# Side-chain requirements of a nanobody interface with a Microcystis BrnT toxin

The site examined on this BrnT family toxin from Microcystis poses a mixed chemical problem. Hydrophobic side chains and exposed strand backbone lie beside a highly charged helical face, so a binder must bury nonpolar surface while accommodating charges of both signs. Binding was never measured; all structures and effects described here came from computational prediction.

Target sequence: MKYEWDQDKSDANLEKHGLSFEDAPLVFGGKCVTFEDSRFVYGEIRYITLGKLKGRVVLIVHTPRSNKTRIISMRKANNREQKIYQKRLEEN

Starting nanobody: QVQLVESGGGLVQPGRSLRLSCAASGYDIEIHISAWYRQAPGKQRELVASINPFDNTNYADSVKGRFTISRDNGKNTVYLQMNSLKPEDTAVYYCNVGNGKYWGQGTQVTVSS

Residues were numbered sequentially along each chain, without an antibody numbering scheme. The target's strands presented F35, E36, D37, S38, R39 and I48, and its helical face presented R80, E81, I84, K87, R88 and E91. All mutations were in the nanobody, and each candidate was built on and compared with the baseline, the best design to that point.

## 1. P53F

Binder P53, in CDR2, rested against target F35 and formed a backbone hydrogen bond to target R80. All told, the P53F variant was predicted to bind much more weakly. It could not be placed reliably on the target. Exchanging a compact, rigid ring for a large aromatic group may have distorted the loop.

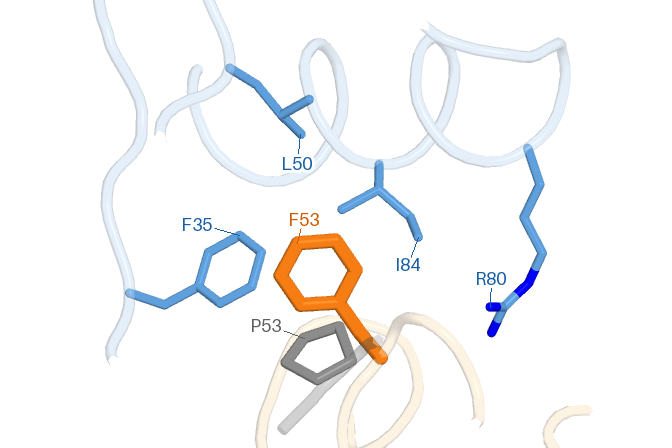
P53F near target F35, L50, R80 and I84, with the old side chain in gray, the new one in orange and target residues in blue. These views use one predicted model apiece and draw its polar contacts as dashes; the text follows the consensus of the predictions, so the two can differ.

## 2. D28Y/D55T

D28, in CDR1, formed a salt bridge with target K87, whereas D55, in CDR2, had no persistent partner. Introduced into the baseline, D28Y/D55T produced a large loss in predicted binding. No reliable binding mode emerged. Removing acidic groups opposite a largely basic helix was plausibly costly, but the mutations' effects could not be separated.

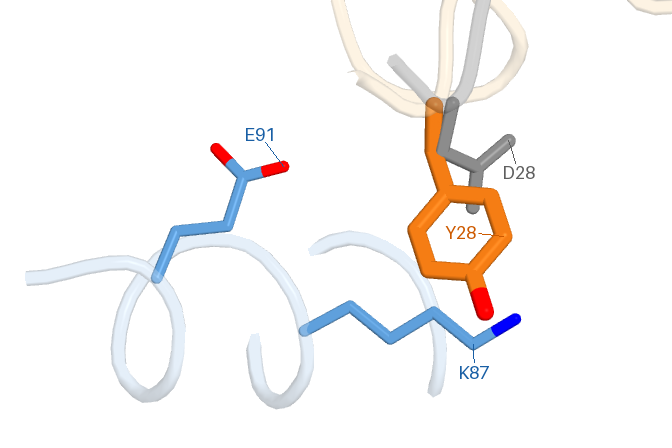
D28Y with target K87 and E91.

## 3. H32Y

H32, in CDR1, lay against target R88 and hydrogen-bonded to target E91. H32Y tended to worsen modelled binding. Tyrosine touched K87 and E91 without that hydrogen bond, while binder D28 lost its salt bridge and binder I31 lost its hold on R88. New hydrogen bonds to target R80 and S38 apparently did not compensate for a larger ring unsettling CDR1.

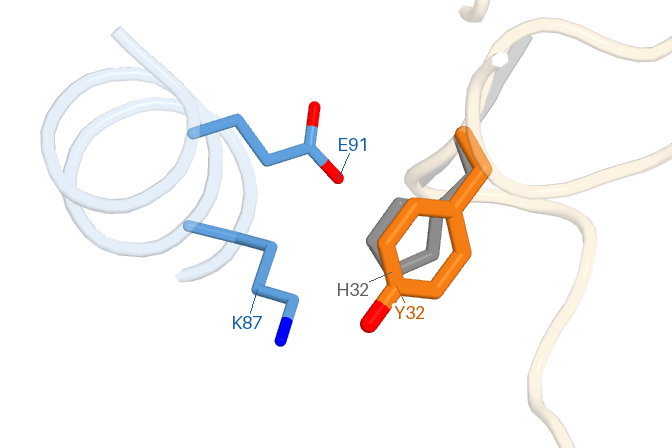
H32Y with target K87 and E91, the old binder superimposed on the new pose.

## 4. H32N/N52S

This candidate replaced H32, the partner of target R88 and E91, together with CDR2 residue N52, which hydrogen-bonded to the backbone of target E36. The computed verdict on H32N/N52S was reduced binding. N32 only grazed R88, S52 kept no lasting contact, and binder I31 lost touch with E91. Both replacements were probably too short, although either might have dominated the loss.

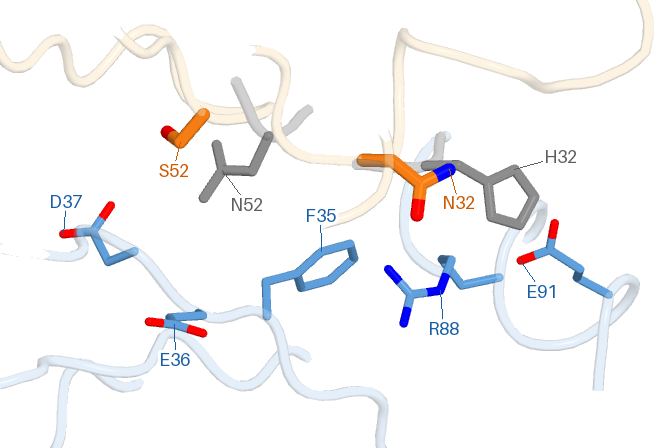
H32N/N52S with target F35, E36, D37, R88 and E91.

## 5. T57V

T57, in CDR2, used its backbone to hydrogen-bond with target S38. In the prediction, T57V amounted to a neutral change. Valine retained the bond, though binder I31 no longer reached target E91. A main-chain interaction would be expected to tolerate a replacement of such similar shape.

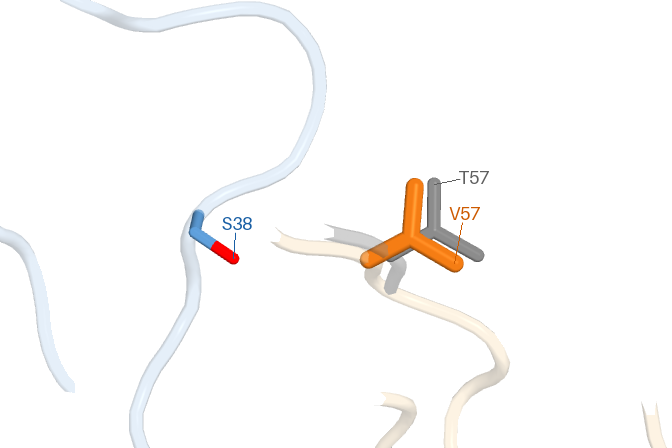
T57V with target S38.

## 6. D28K/N52R

Binder D28 paired with target K87, and binder N52 bonded to the backbone of target E36. Overall, the D28K/N52R variant was predicted to bind far more weakly. Its position on the target was left uncertain. Lysine could have repelled K87, and arginine could have crowded the strand, but neither was tested alone.

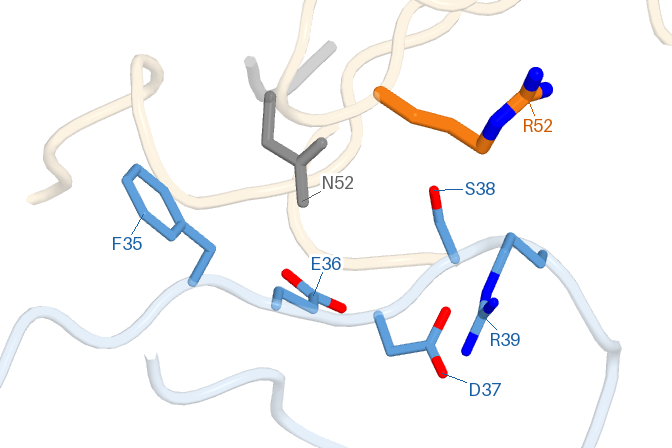
N52R with target F35, E36, D37, S38 and R39.

## 7. F54I

F54, in CDR2, occupied a mostly hydrophobic patch formed by target F35, I48, L50, L59 and E81. Placed in the baseline, F54I produced a gain in predicted binding and was carried forward. Isoleucine kept F35, I48 and E81 but gave up L50 and L59, and binder I31 lost E91. Meanwhile, binder N52 gained contact with F35, and binder P53 with target I84. The smaller side chain may have let the whole loop settle closer.

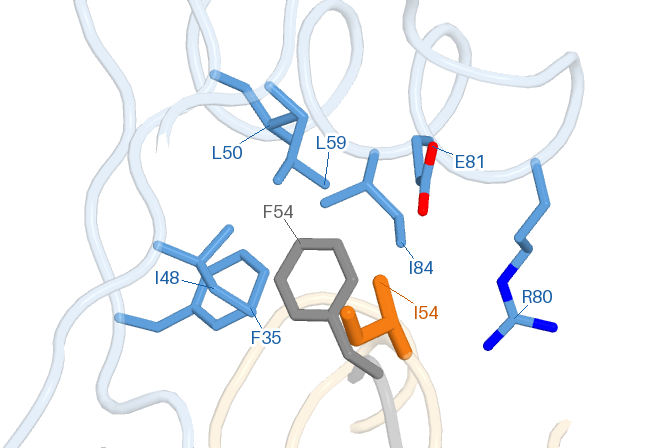
F54I with target F35, I48, L50, L59, R80, E81 and I84.

## 8. P53F

P53F was next applied beside I54, where the proline contacted target F35 and I84 and bonded through its backbone to R80. The mutation tended to worsen modelled binding severely. Phenylalanine additionally reached target I48 and L50, but the nanobody shifted. Binder E30 switched its salt bridge from target K87 to R80, and binder I31 lost K87 and its hydrogen bond to R88. The extra hydrophobic contact seemed to come at the expense of CDR1's placement.

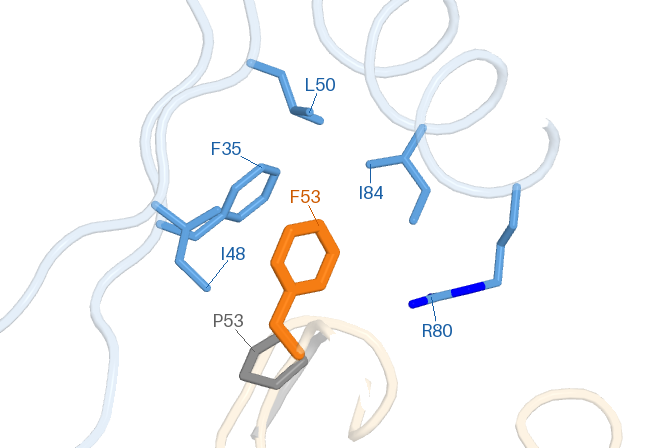
P53F with target F35, I48, L50, R80 and I84, the old binder superimposed on the new pose.

## 9. I31M

I31, in CDR1, nestled among target I84, K87 and R88, with a backbone hydrogen bond to R88. For I31M, the predicted verdict was reduced binding. Methionine preserved these interactions except that with I84, and added CDR2 contacts with target D37 and S38 did not offset the loss. A branched side chain probably fitted this helical surface better than a flexible, linear one.

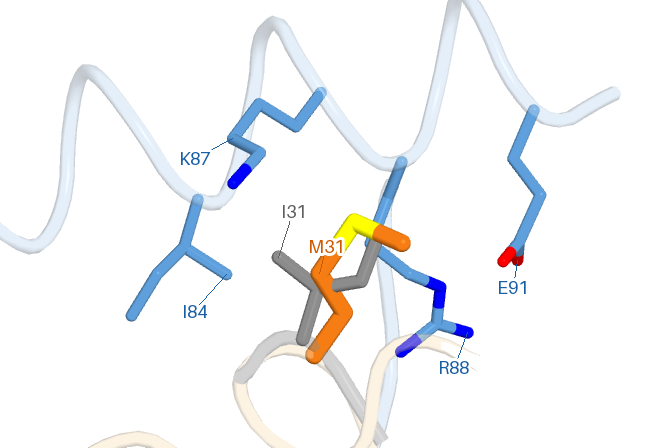
I31M with target I84, K87, R88 and E91.

## 10. N56R/N99S

N56, in CDR2, hydrogen-bonded to target D37, while N99, in CDR3, had no regular contact with the target. In summary, N56R/N99S was a predicted improvement, and both mutations entered the baseline. R56 lay along D37 and formed a salt bridge with it, though it also approached the positively charged target R75. S99 remained unengaged. The salt bridge offered a possible explanation, but this candidate could not apportion the credit.

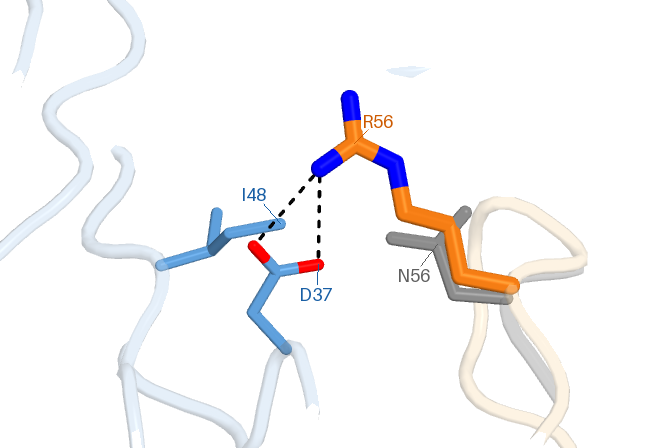
N56R with target D37 and I48.

## 11. H32K

Binder H32 now contacted both target R88 and E91, hydrogen-bonding to the latter. On balance, the H32K variant was computed to bind much more weakly. Lysine formed a salt bridge with E91 but brought its positive charge beside R88, and binder I31 lost target I84. Repulsion likely contributed. Together with the tyrosine and asparagine results, this suggested that histidine's size and largely neutral, hydrogen-bonding ring suited the position.

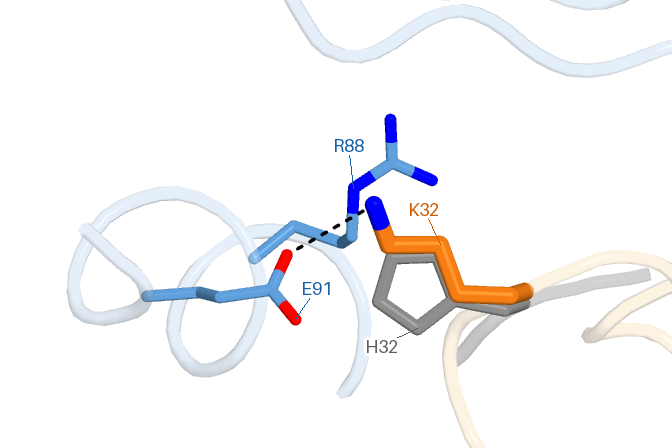
H32K with target R88 and E91.

## 12. Y27I

Y27, in CDR1, made only glancing contact with target E91. Introduced into the baseline, Y27I produced no net change in predicted binding and was not retained. Isoleucine was equally marginal, consistent with a position at the rim of the interface.

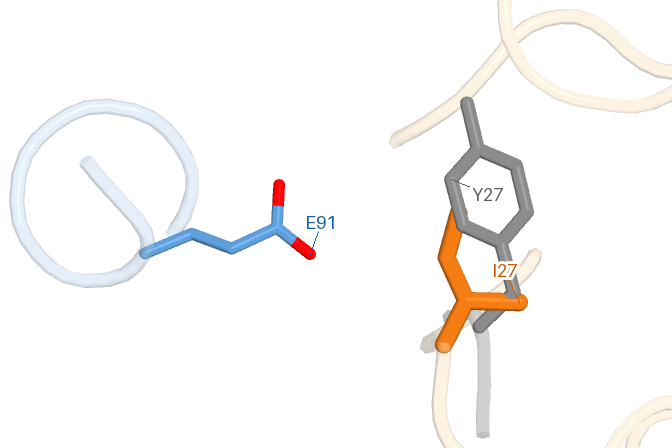
Y27I with target E91.

## 13. N58E

N58, in CDR2, leaned against target S38. N58E tended to leave modelled binding alone and was not adopted. Glutamate extended to target R39 and F40 and hydrogen-bonded to their backbone, while binder S99 gained a hydrogen bond to target E36. The cost of desolvating a carboxylate may have cancelled these additions.

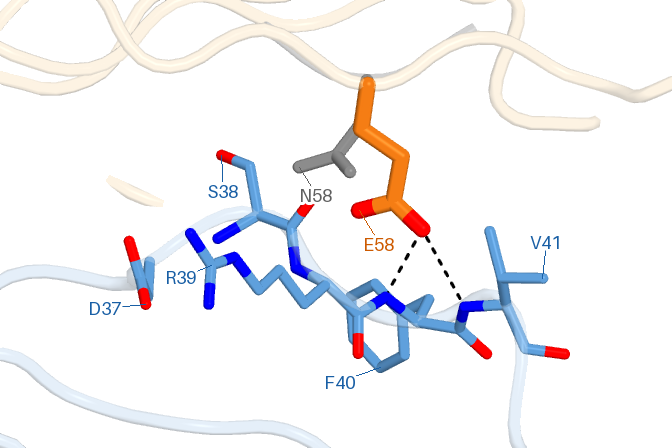
N58E with target D37, S38, R39, F40 and V41.

## 14. P53I

Binder P53 still sat against target F35 and I84, with its backbone bonded to R80. The computed verdict on P53I was sharply reduced binding. Isoleucine kept the same partners, so the contacts did not explain the result. Since phenylalanine had also fared poorly, proline's restraint of the loop backbone was probably important.

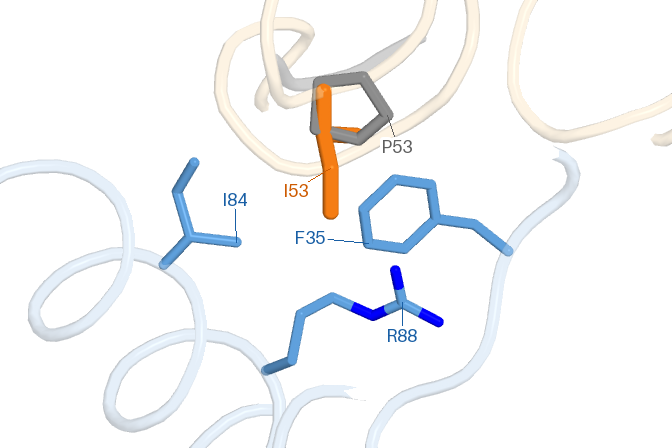
P53I with target F35, I84 and R88.

## 15. R56N

This reversion removed binder R56, which formed a salt bridge with target D37 and lay near target R75. R56N was predicted to be a neutral change, and the baseline kept arginine. Asparagine hydrogen-bonded to the side chain and backbone of D37 and touched target R39. The salt bridge thus appeared dispensable, hinting that N99S had contributed to the earlier gain by a route the contacts did not reveal.

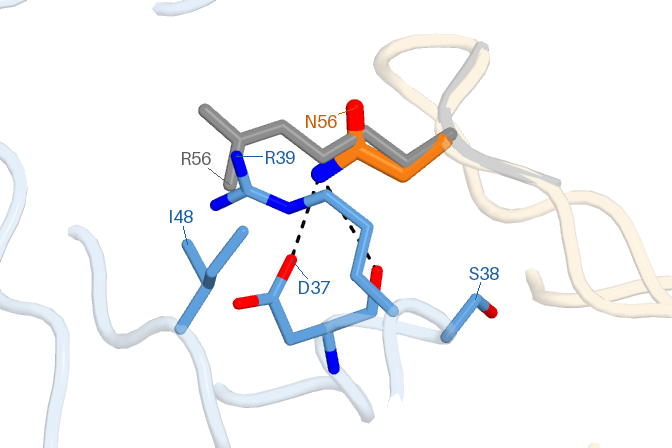
R56N with target D37, S38, R39 and I48.

## 16. I33L

I33, in CDR1, rested against target E36. All told, the I33L variant was predicted to bind more strongly and became the baseline. Leucine had the same partner, so the contacts gave no explanation; its different branching may have eased local packing.

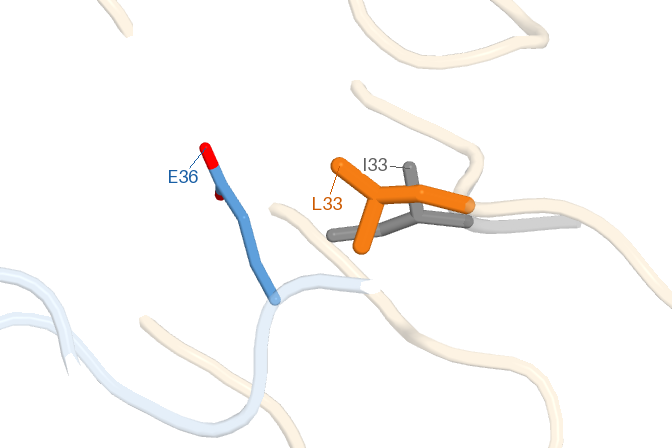
I33L with target E36.

## Final design and target preferences

The best design carried I33L/F54I/N56R/N99S. Its interface was modelled with confidence, and its predicted binding far exceeded that of the starting nanobody.

Final sequence: QVQLVESGGGLVQPGRSLRLSCAASGYDIEIHLSAWYRQAPGKQRELVASINPIDRTNYADSVKGRFTISRDNGKNTVYLQMNSLKPEDTAVYYCNVGSGKYWGQGTQVTVSS

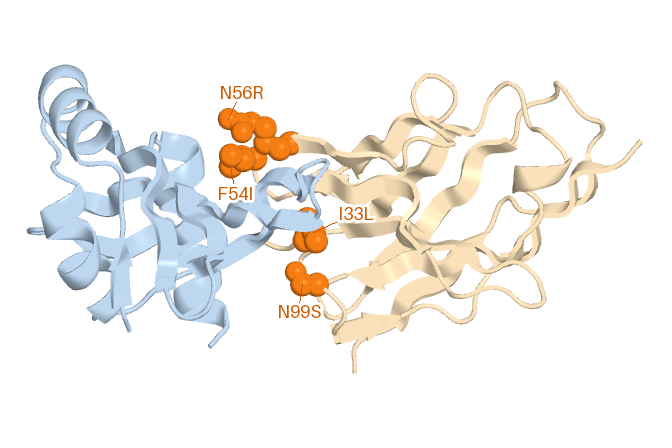
The final complex, with the target in pale blue, the binder in pale orange and side chains differing from the start as orange spheres.

The predictions favored an interface carried by CDR1 and CDR2. At the target's hydrophobic patch around F35, I48 and I84, they preferred proline at binder position 53 and isoleucine over phenylalanine at 54. Against the helix, they favored branched I31 and the compact polar ring of H32, with binder E30 and D55 supplying acidic partners for target K87 and R80 in the final model.

Along the target strand, the preferred design placed L33 against E36 and used N52 and N58 to hydrogen-bond with exposed backbone. Either arginine or asparagine at binder position 56 served target D37, and positions 27, 57 and 58 tolerated the replacements tried. The predictions argued against replacing P53, lengthening residue 31, or putting extra bulk or positive charge at 32 beside target R88. They also disfavored the paired mutations that altered D28 or N52. Added contacts alone were a poor guide, particularly when they displaced CDR1 from the helix.